The target was a predicted transcriptional regulator from Bacteroidota.

Target sequence: MSNQKQKPSEAELEILQELWDKPGLTVTDIHQKLEAKKQVGYTTTLKQMQRMHDKGMLSRKKEGKLFIYFAELDEQLIKNSIFSKLSETLFKGSAKDMMMHLLGNQETTEEELRELRQWIEAKEKGGSK

Starting minibinder sequence: DEALEKYLGFVMENLKKLEEEAAGNPGVEFLRIVGIFIAVRMYRRERKKKGRKLTEEELKKLANEAIDPFIKLVNRAANMLNN

This is the structural model for those sequences.
């Protein structure tokens, strides 16, 4: 009965992943971690974390002059919810096509996925070989 | 490659945790394959970067790290479908 079934945006998930890895970070701490991976402004990160706090996704407490933040969404429950929600809808062909597009070159990706599927199938049969 | 197979064993354990609430859903098998695909690409990149065999500790760490980009991709796809 919590916000654990809430599906975060891409930006929200990135911030949650940092706080699941190390809780109690400031906006500056989070910004530095995000800036190492993509171009993002400090004010953008600040506003996003404020919105996430207002939505109940983060909590914070004052430590000295600054707030430190904590993820209020449980890591495993959110990841399970994300996986479960998409797995339920992948019955639709358009969703599968979109996933293939997101993986890059669709033709190459389909061939690679076919090979991996065969490998997984062999392993699940107890590695008969 | 023995190291790759051991690594993928750790990855599959992590994926099983994600699947616990999705039993019977039609997309589970496809998503498992996608997750392994991403993990294999991460392994190859790390193997090339290091230029040596990865230790078991490094394999476990990489298997844990592989879940984040996989979940990020799944979340992006789910967000796009809601629109």

All structures and binding outcomes here were computed predictions, not experimental measurements.

## Round 1

N25R/A78E was predicted to be neutral, so the starting design remained the reference. In the binder's loop, Arg25 traded asparagine's hydrogen bond to target Ser87 for another to Ser84 and a salt bridge with Glu88. On binder helix 3, Glu78 paired with target Lys7 and reached Lys85 and Leu86. Contacts lost elsewhere may have offset these gains.

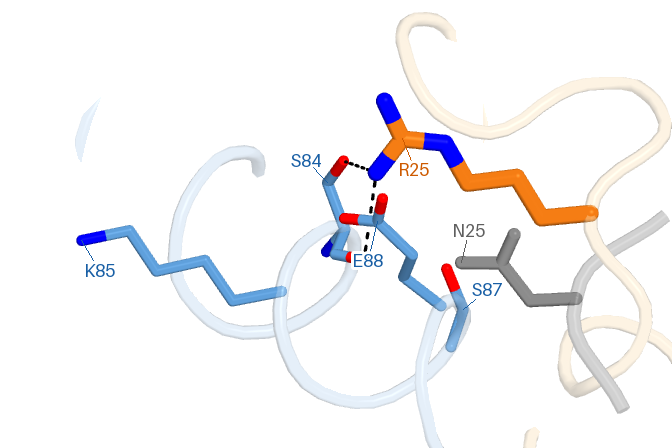
N25R (old side chain gray, new orange) beside target Ser84, Ser87 and Glu88 (blue). Each close-up shows one of several predicted models, with close polar atoms joined by dashes; the text goes by what most predictions agree on, which may be fewer bonds.

## Round 2

The calculation strongly disfavored A22E/L31F. In the reference, loop residue Ala22 lay against target Phe83 and Ser84, while Leu31 on helix 2 nestled among target Phe83, Leu86, Ser87 and Leu90. The variant could not be placed reliably, perhaps because this largely nonpolar patch could not take the added charge or bulk.

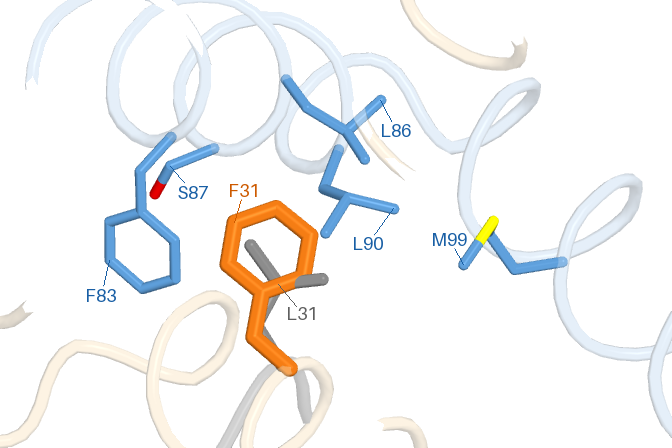
L31F among target Phe83, Leu86, Leu90 and Met99.

## Round 3

With E21S/N75L the modelled interface improved, and this design became the reference. On helix 3, Leu75 gave up asparagine's hydrogen bond to the backbone of target Pro8, kept Leu13 and Ile82, and added Lys7 and Glu10. Leucine plausibly suited those nonpolar neighbors and the carbon stems of the charged ones. Loop residue Ser21 lost contact with target Asn80 but kept a backbone hydrogen bond to Ser84. Neither change was tested alone.

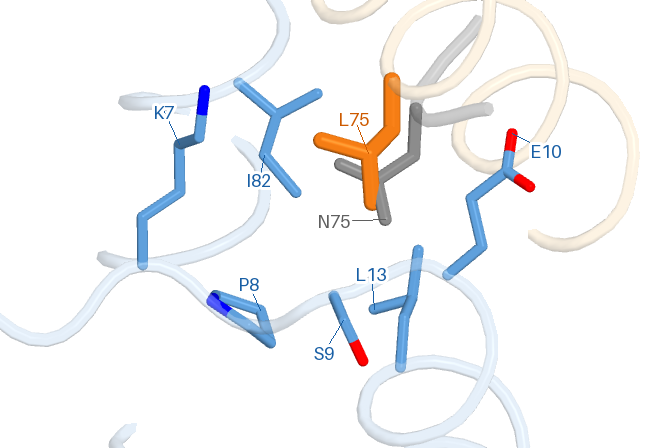
N75L with target Lys7, Pro8, Glu10, Leu13 and Ile82.

## Round 4

G27V/I67Q was far less likely to bind, by the model, and gave no dependable complex. Gly27, at the start of binder helix 2, had formed a backbone-to-backbone hydrogen bond with target Ser87, an approach that may leave no room for valine. Glutamine also replaced the nonpolar Ile67, which had rested on target Lys79.

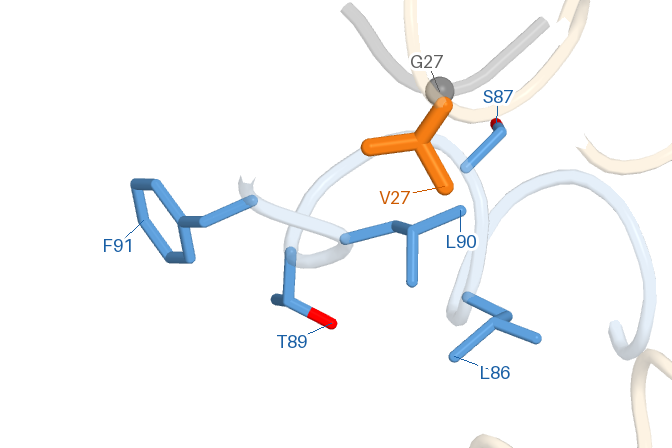
G27V overlaid on the reference pose, near target Leu86, Ser87 and Leu90.

## Round 5

I33S/L75F was predicted to be deleterious. On helix 2, Ile33 had packed against target Trp119, Ile120 and Lys123, which the smaller serine only grazed. Phe75 still met target Leu13 and Ile82, but nearby binder residues Ile71 and Lys72 lost packing. Thinner nonpolar cover at one site or crowding at the other could explain the result.

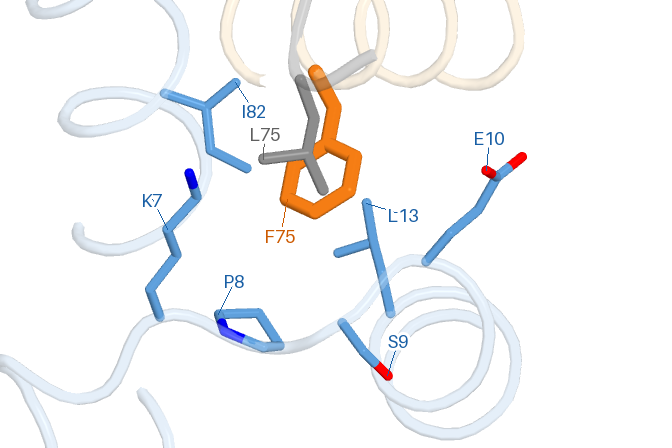
L75F with target Pro8, Ser9, Leu13 and Ile82.

## Round 6

R41K/K72L was favored by the calculation and became the reference. On helix 3, Leu72 gave up a salt bridge to target Glu14 but stayed against Glu14 and Gln17 and gained Leu13. On helix 2, Lys41 kept arginine's contacts with target Thr108 and Glu112 and added a hydrogen bond to the Glu107 backbone. The new packing, the new bond or both apparently outweighed the lost charge pair.

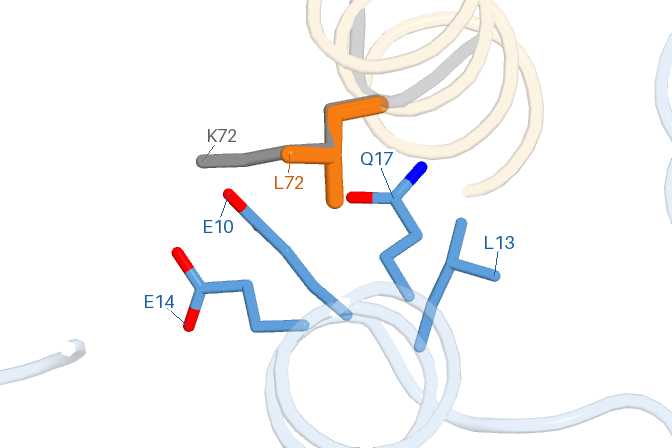
K72L beside target Leu13, Glu14 and Gln17.

## Round 7

The modelled interface deteriorated with A78F/L81K, near the end of helix 3. Phe78 extended alanine's contact with target Leu86 to Lys7 and Lys85. Lys81 kept target Met98 but exchanged Ala95 for Thr89. A charge in this nonpolar spot may have cost more than the ring added, though the ring could also have fitted poorly.

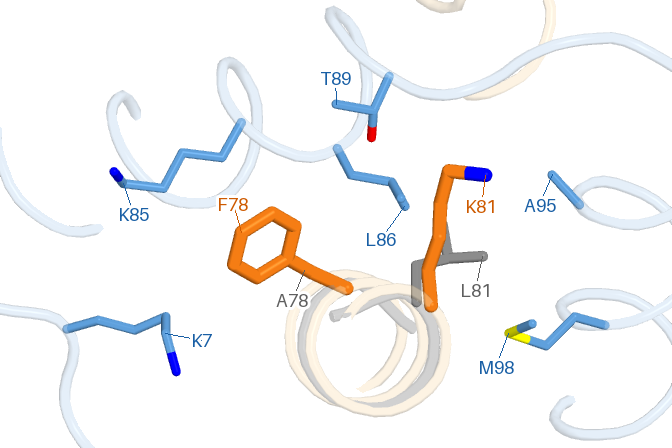
L81K and A78F with target Lys85, Leu86, Thr89, Ala95 and Met98.

## Round 8

I71S/A77F was predicted to be highly deleterious, leaving the binder's position uncertain. On helix 3, Ile71 had covered target Lys79 and Ile82, and Ala77 had faced target Met99. Serine probably removed useful packing, while a rigid ring may have overfilled the alanine's space.

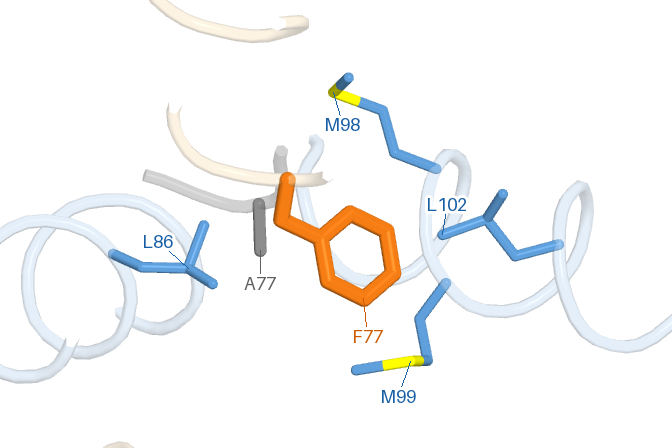
A77F among target Leu86, Met98, Met99 and Leu102.

## Round 9

Under V74A/L75N the modelled interface deteriorated sharply. On helix 3, Ala74 scarcely reached target Ile82 and Leu86, where valine had been seated. Asn75 regained its bond to the target Pro8 backbone but lost Lys7 and Glu10. Both changes removed nonpolar surface from adjacent positions, which probably loosened the helix's fit.

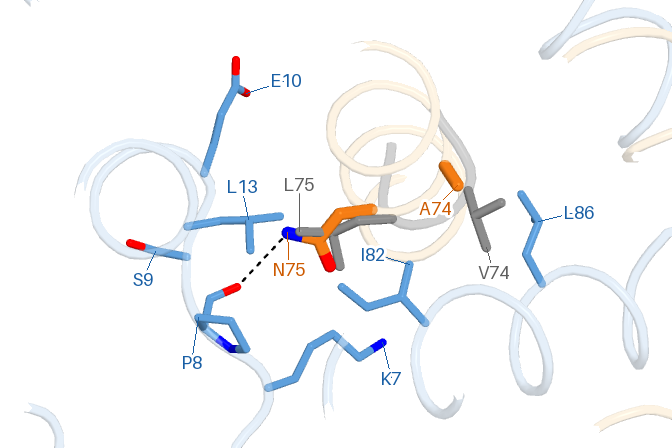
L75N and V74A with target Pro8, Leu13, Ile82 and Leu86.

## Round 10

By the model, N25L/R76L was much less likely to bind, and no trustworthy arrangement emerged. Loop residue Asn25 had hydrogen-bonded to target Ser84 and Ser87, and Arg76 on helix 3 had formed a salt bridge with target Glu10 while touching Leu102. Leucine could supply none of these polar links, a likely reason for the decline.

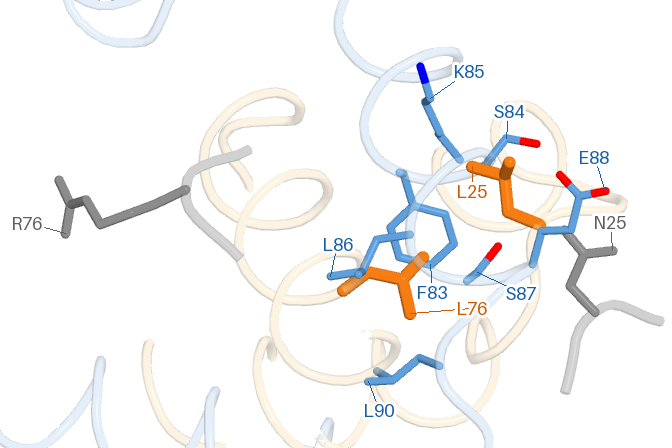
The N25L/R76L variant overlaid on the reference pose, near target Ser84, Ser87 and Glu88.

## Round 11

I71M/A78L was predicted to be beneficial and was carried forward as the reference. Met71 touched the same target residues as isoleucine, Lys79 and Ile82. Where Ala78 had met only target Leu86, leucine also reached Lys7, Ile82 and Lys85. Fuller packing there was the more visible explanation, although the flexible methionine may also have helped.

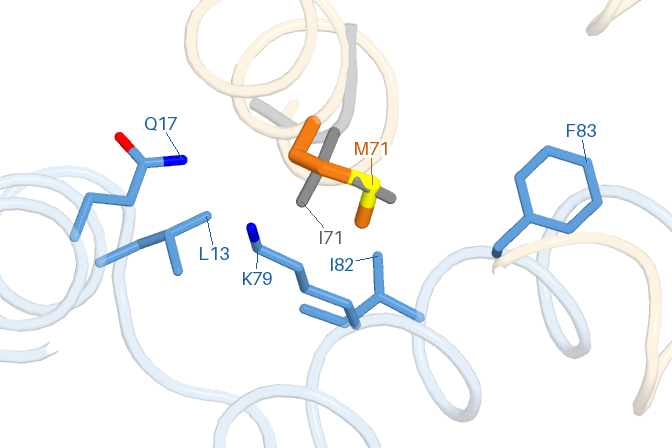
I71M beside target Lys79, Ile82 and Phe83.

## Round 12

The calculation disfavored N25A/L73F. Ala25 stayed against target Ser87 and Glu88 but lost asparagine's hydrogen bonds. On helix 3, Phe73 met target Met99, Leu102 and Leu103, as leucine had. The contacts pointed to weaker anchoring of the loop, without ruling out a cost from the ring.

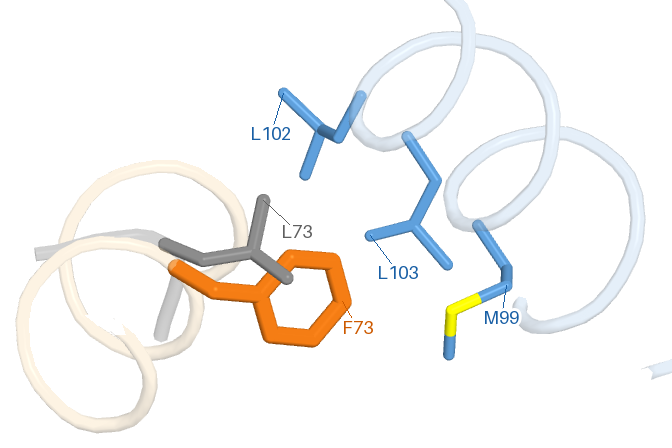
L73F against target Met99, Leu102 and Leu103.

## Round 13

M71W/R76Y made binding far less likely, by the model, and the complex was too uncertain to interpret. Tryptophan may have been too large for the site Met71 occupied on target Lys79 and Ile82. Tyrosine, like leucine earlier, lacked the charge that had paired binder Arg76 with target Glu10.

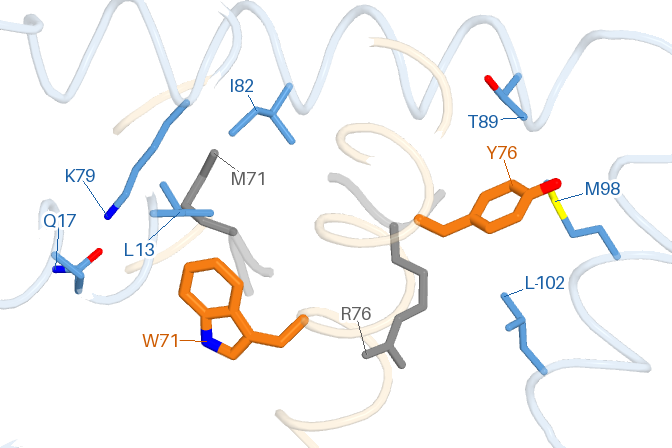
R76Y and M71W with target Leu13, Lys79, Ile82 and Leu102.

## Round 14

G27S/F70K was heavily disfavored by the calculation, which found no reliable placement. Serine added a side chain where binder Gly27 had approached the target Ser87 backbone. On helix 3, lysine put a charge where Phe70 had rested against the ring of target Phe83. Either could have disrupted the fit.

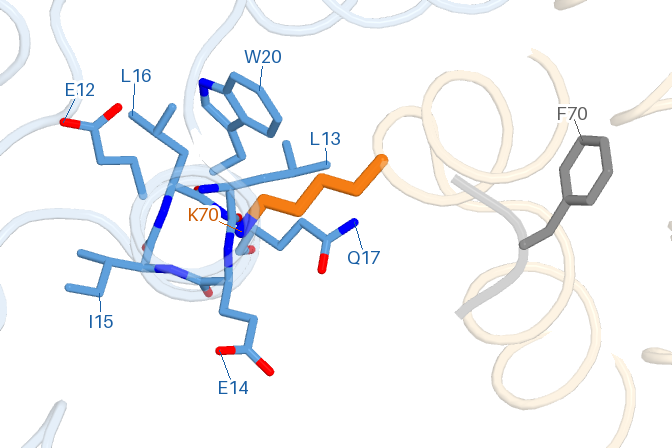
F70K overlaid on the reference pose, with target Leu13, Gln17 and Trp20.

## Round 15

L18P/F70M was predicted to be severely deleterious, with no well-defined complex. Binder Leu18 and Phe70 had both contacted target Phe83, and the leucine had also met target Lys79. Proline probably distorted binder helix 1, while methionine removed an aromatic contact.

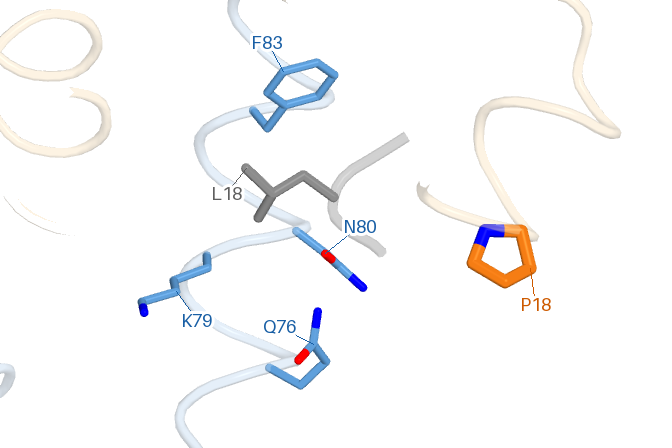
L18P overlaid on the reference pose, near target Lys79, Asn80 and Phe83.

## Round 16

L73V/A77M caused the modelled interface to deteriorate. The shorter Val73 lost target Leu102, while Met77 spread beyond target Leu86 and Met99 to Leu90, Ala95, Met98 and Leu102. Binder Leu81 also lost target Ala95. The wider reach of Met77 may have reflected crowding, consistent with the phenylalanine tried there, but the valine could equally have been responsible.

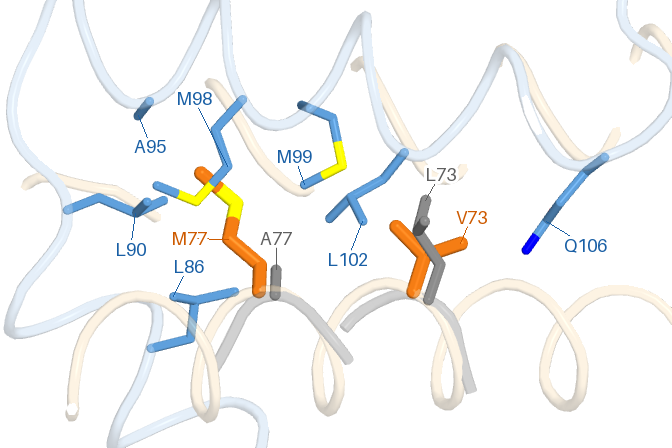
A77M and L73V among target Leu86, Leu90, Met99 and Leu102.

## Round 17

L78E/M80A left the modelled interface about as good as before, and the reference was kept. Glu78 lost target Ile82 but retained Lys85 and Leu86 and formed a salt bridge with Lys7, which may have compensated. Further along helix 3, Ala80 kept target Met98 and lost Leu102, suggesting that methionine's length was dispensable in this pairing.

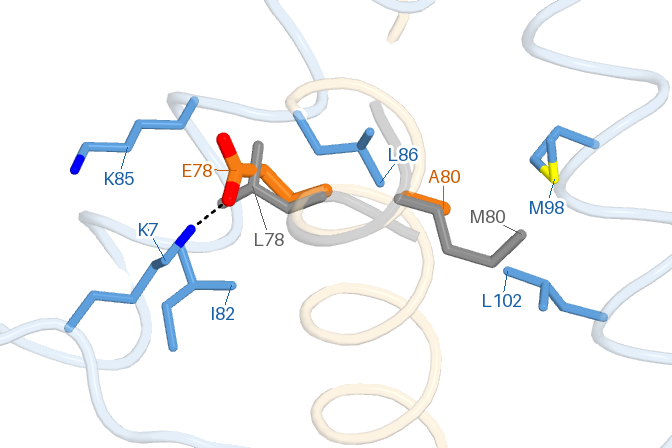
L78E and M80A with target Lys7, Ile82, Met98 and Leu102.

## Round 18

L75V/L81Q was less likely to bind, by the model. Val75 exchanged target Lys7 for Ser9, and Gln81 traded packing on target Ala95 and Met98 for a hydrogen bond to Thr89. Binder helix 2 also lost contacts with target Trp119 and Ile120. As with Lys81, a polar side chain seemed a poor substitute for leucine, though neither was tested alone.

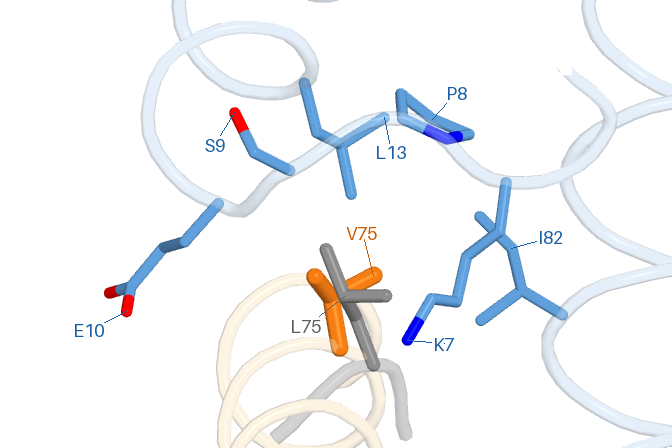
L75V with target Lys7, Ser9, Leu13 and Ile82.

## Round 19

The calculation was indifferent to N14Q/N25S, and the reference stood. Position 14 on helix 1 made no consistent target contact before or after. Ser25 lost target Ser84 and Glu88 but kept a hydrogen bond to Ser87, which may have been enough to hold the loop.

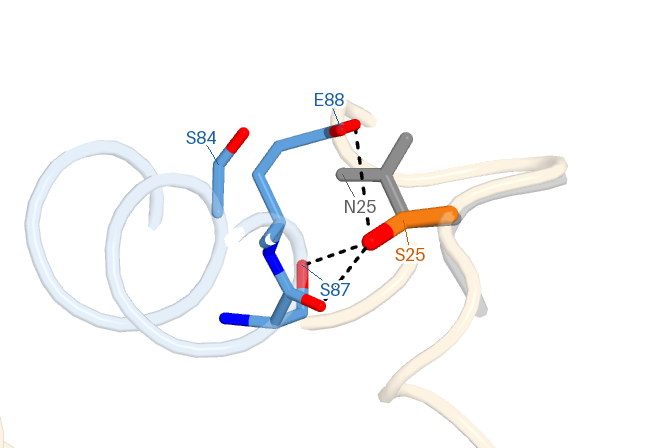
N25S beside target Ser84, Ser87 and Glu88.

## What the predictions favored

The best design came from round 11. It carried E21S/R41K/I71M/K72L/N75L/A78L, had a confidently modelled interface, and was far more likely to bind than the start, by the model.

Final sequence: DEALEKYLGFVMENLKKLEESAAGNPGVEFLRIVGIFIAVKMYRRERKKKGRKLTEEELKKLANEAIDPFMLLVLRALNMLNN

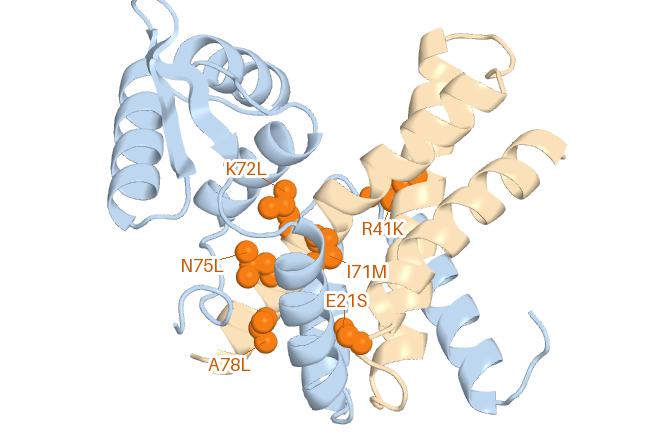
The final complex, with the target pale blue, the binder pale orange and side chains changed from the start as orange spheres.

Because changes came in pairs, preferences at single positions remained inferences. The predictions favored a largely aliphatic face on binder helix 3: Met71, Leu72, Val74 and Leu75 over target Leu13, Ile82 and Leu86, with Leu73, a small Ala77 and Leu81 along the target helix from Ala95 to Leu103. Binder position 78 accepted leucine or glutamate. Binder Leu18, Ala22, Leu31 and Phe70 surrounded target Phe83, and binder Ile33 covered target Trp119 and Ile120.

The favored designs also kept a few polar anchors: a hydrogen-bonding side chain at binder position 25 (asparagine, serine or arginine), the Gly27 backbone against target Ser87, Lys41 by target Glu107 and Thr108, and Arg76 opposite target Glu10.

The predictions argued against designs with added bulk at binder positions 22, 27, 31 or 77, aromatic rings at 71 or 75, shortened side chains at 73 to 75, or polar ones at 33, 70, 71 or 81. They also disfavored those with proline in helix 1, a nonpolar residue at 25 or no positive charge at 76.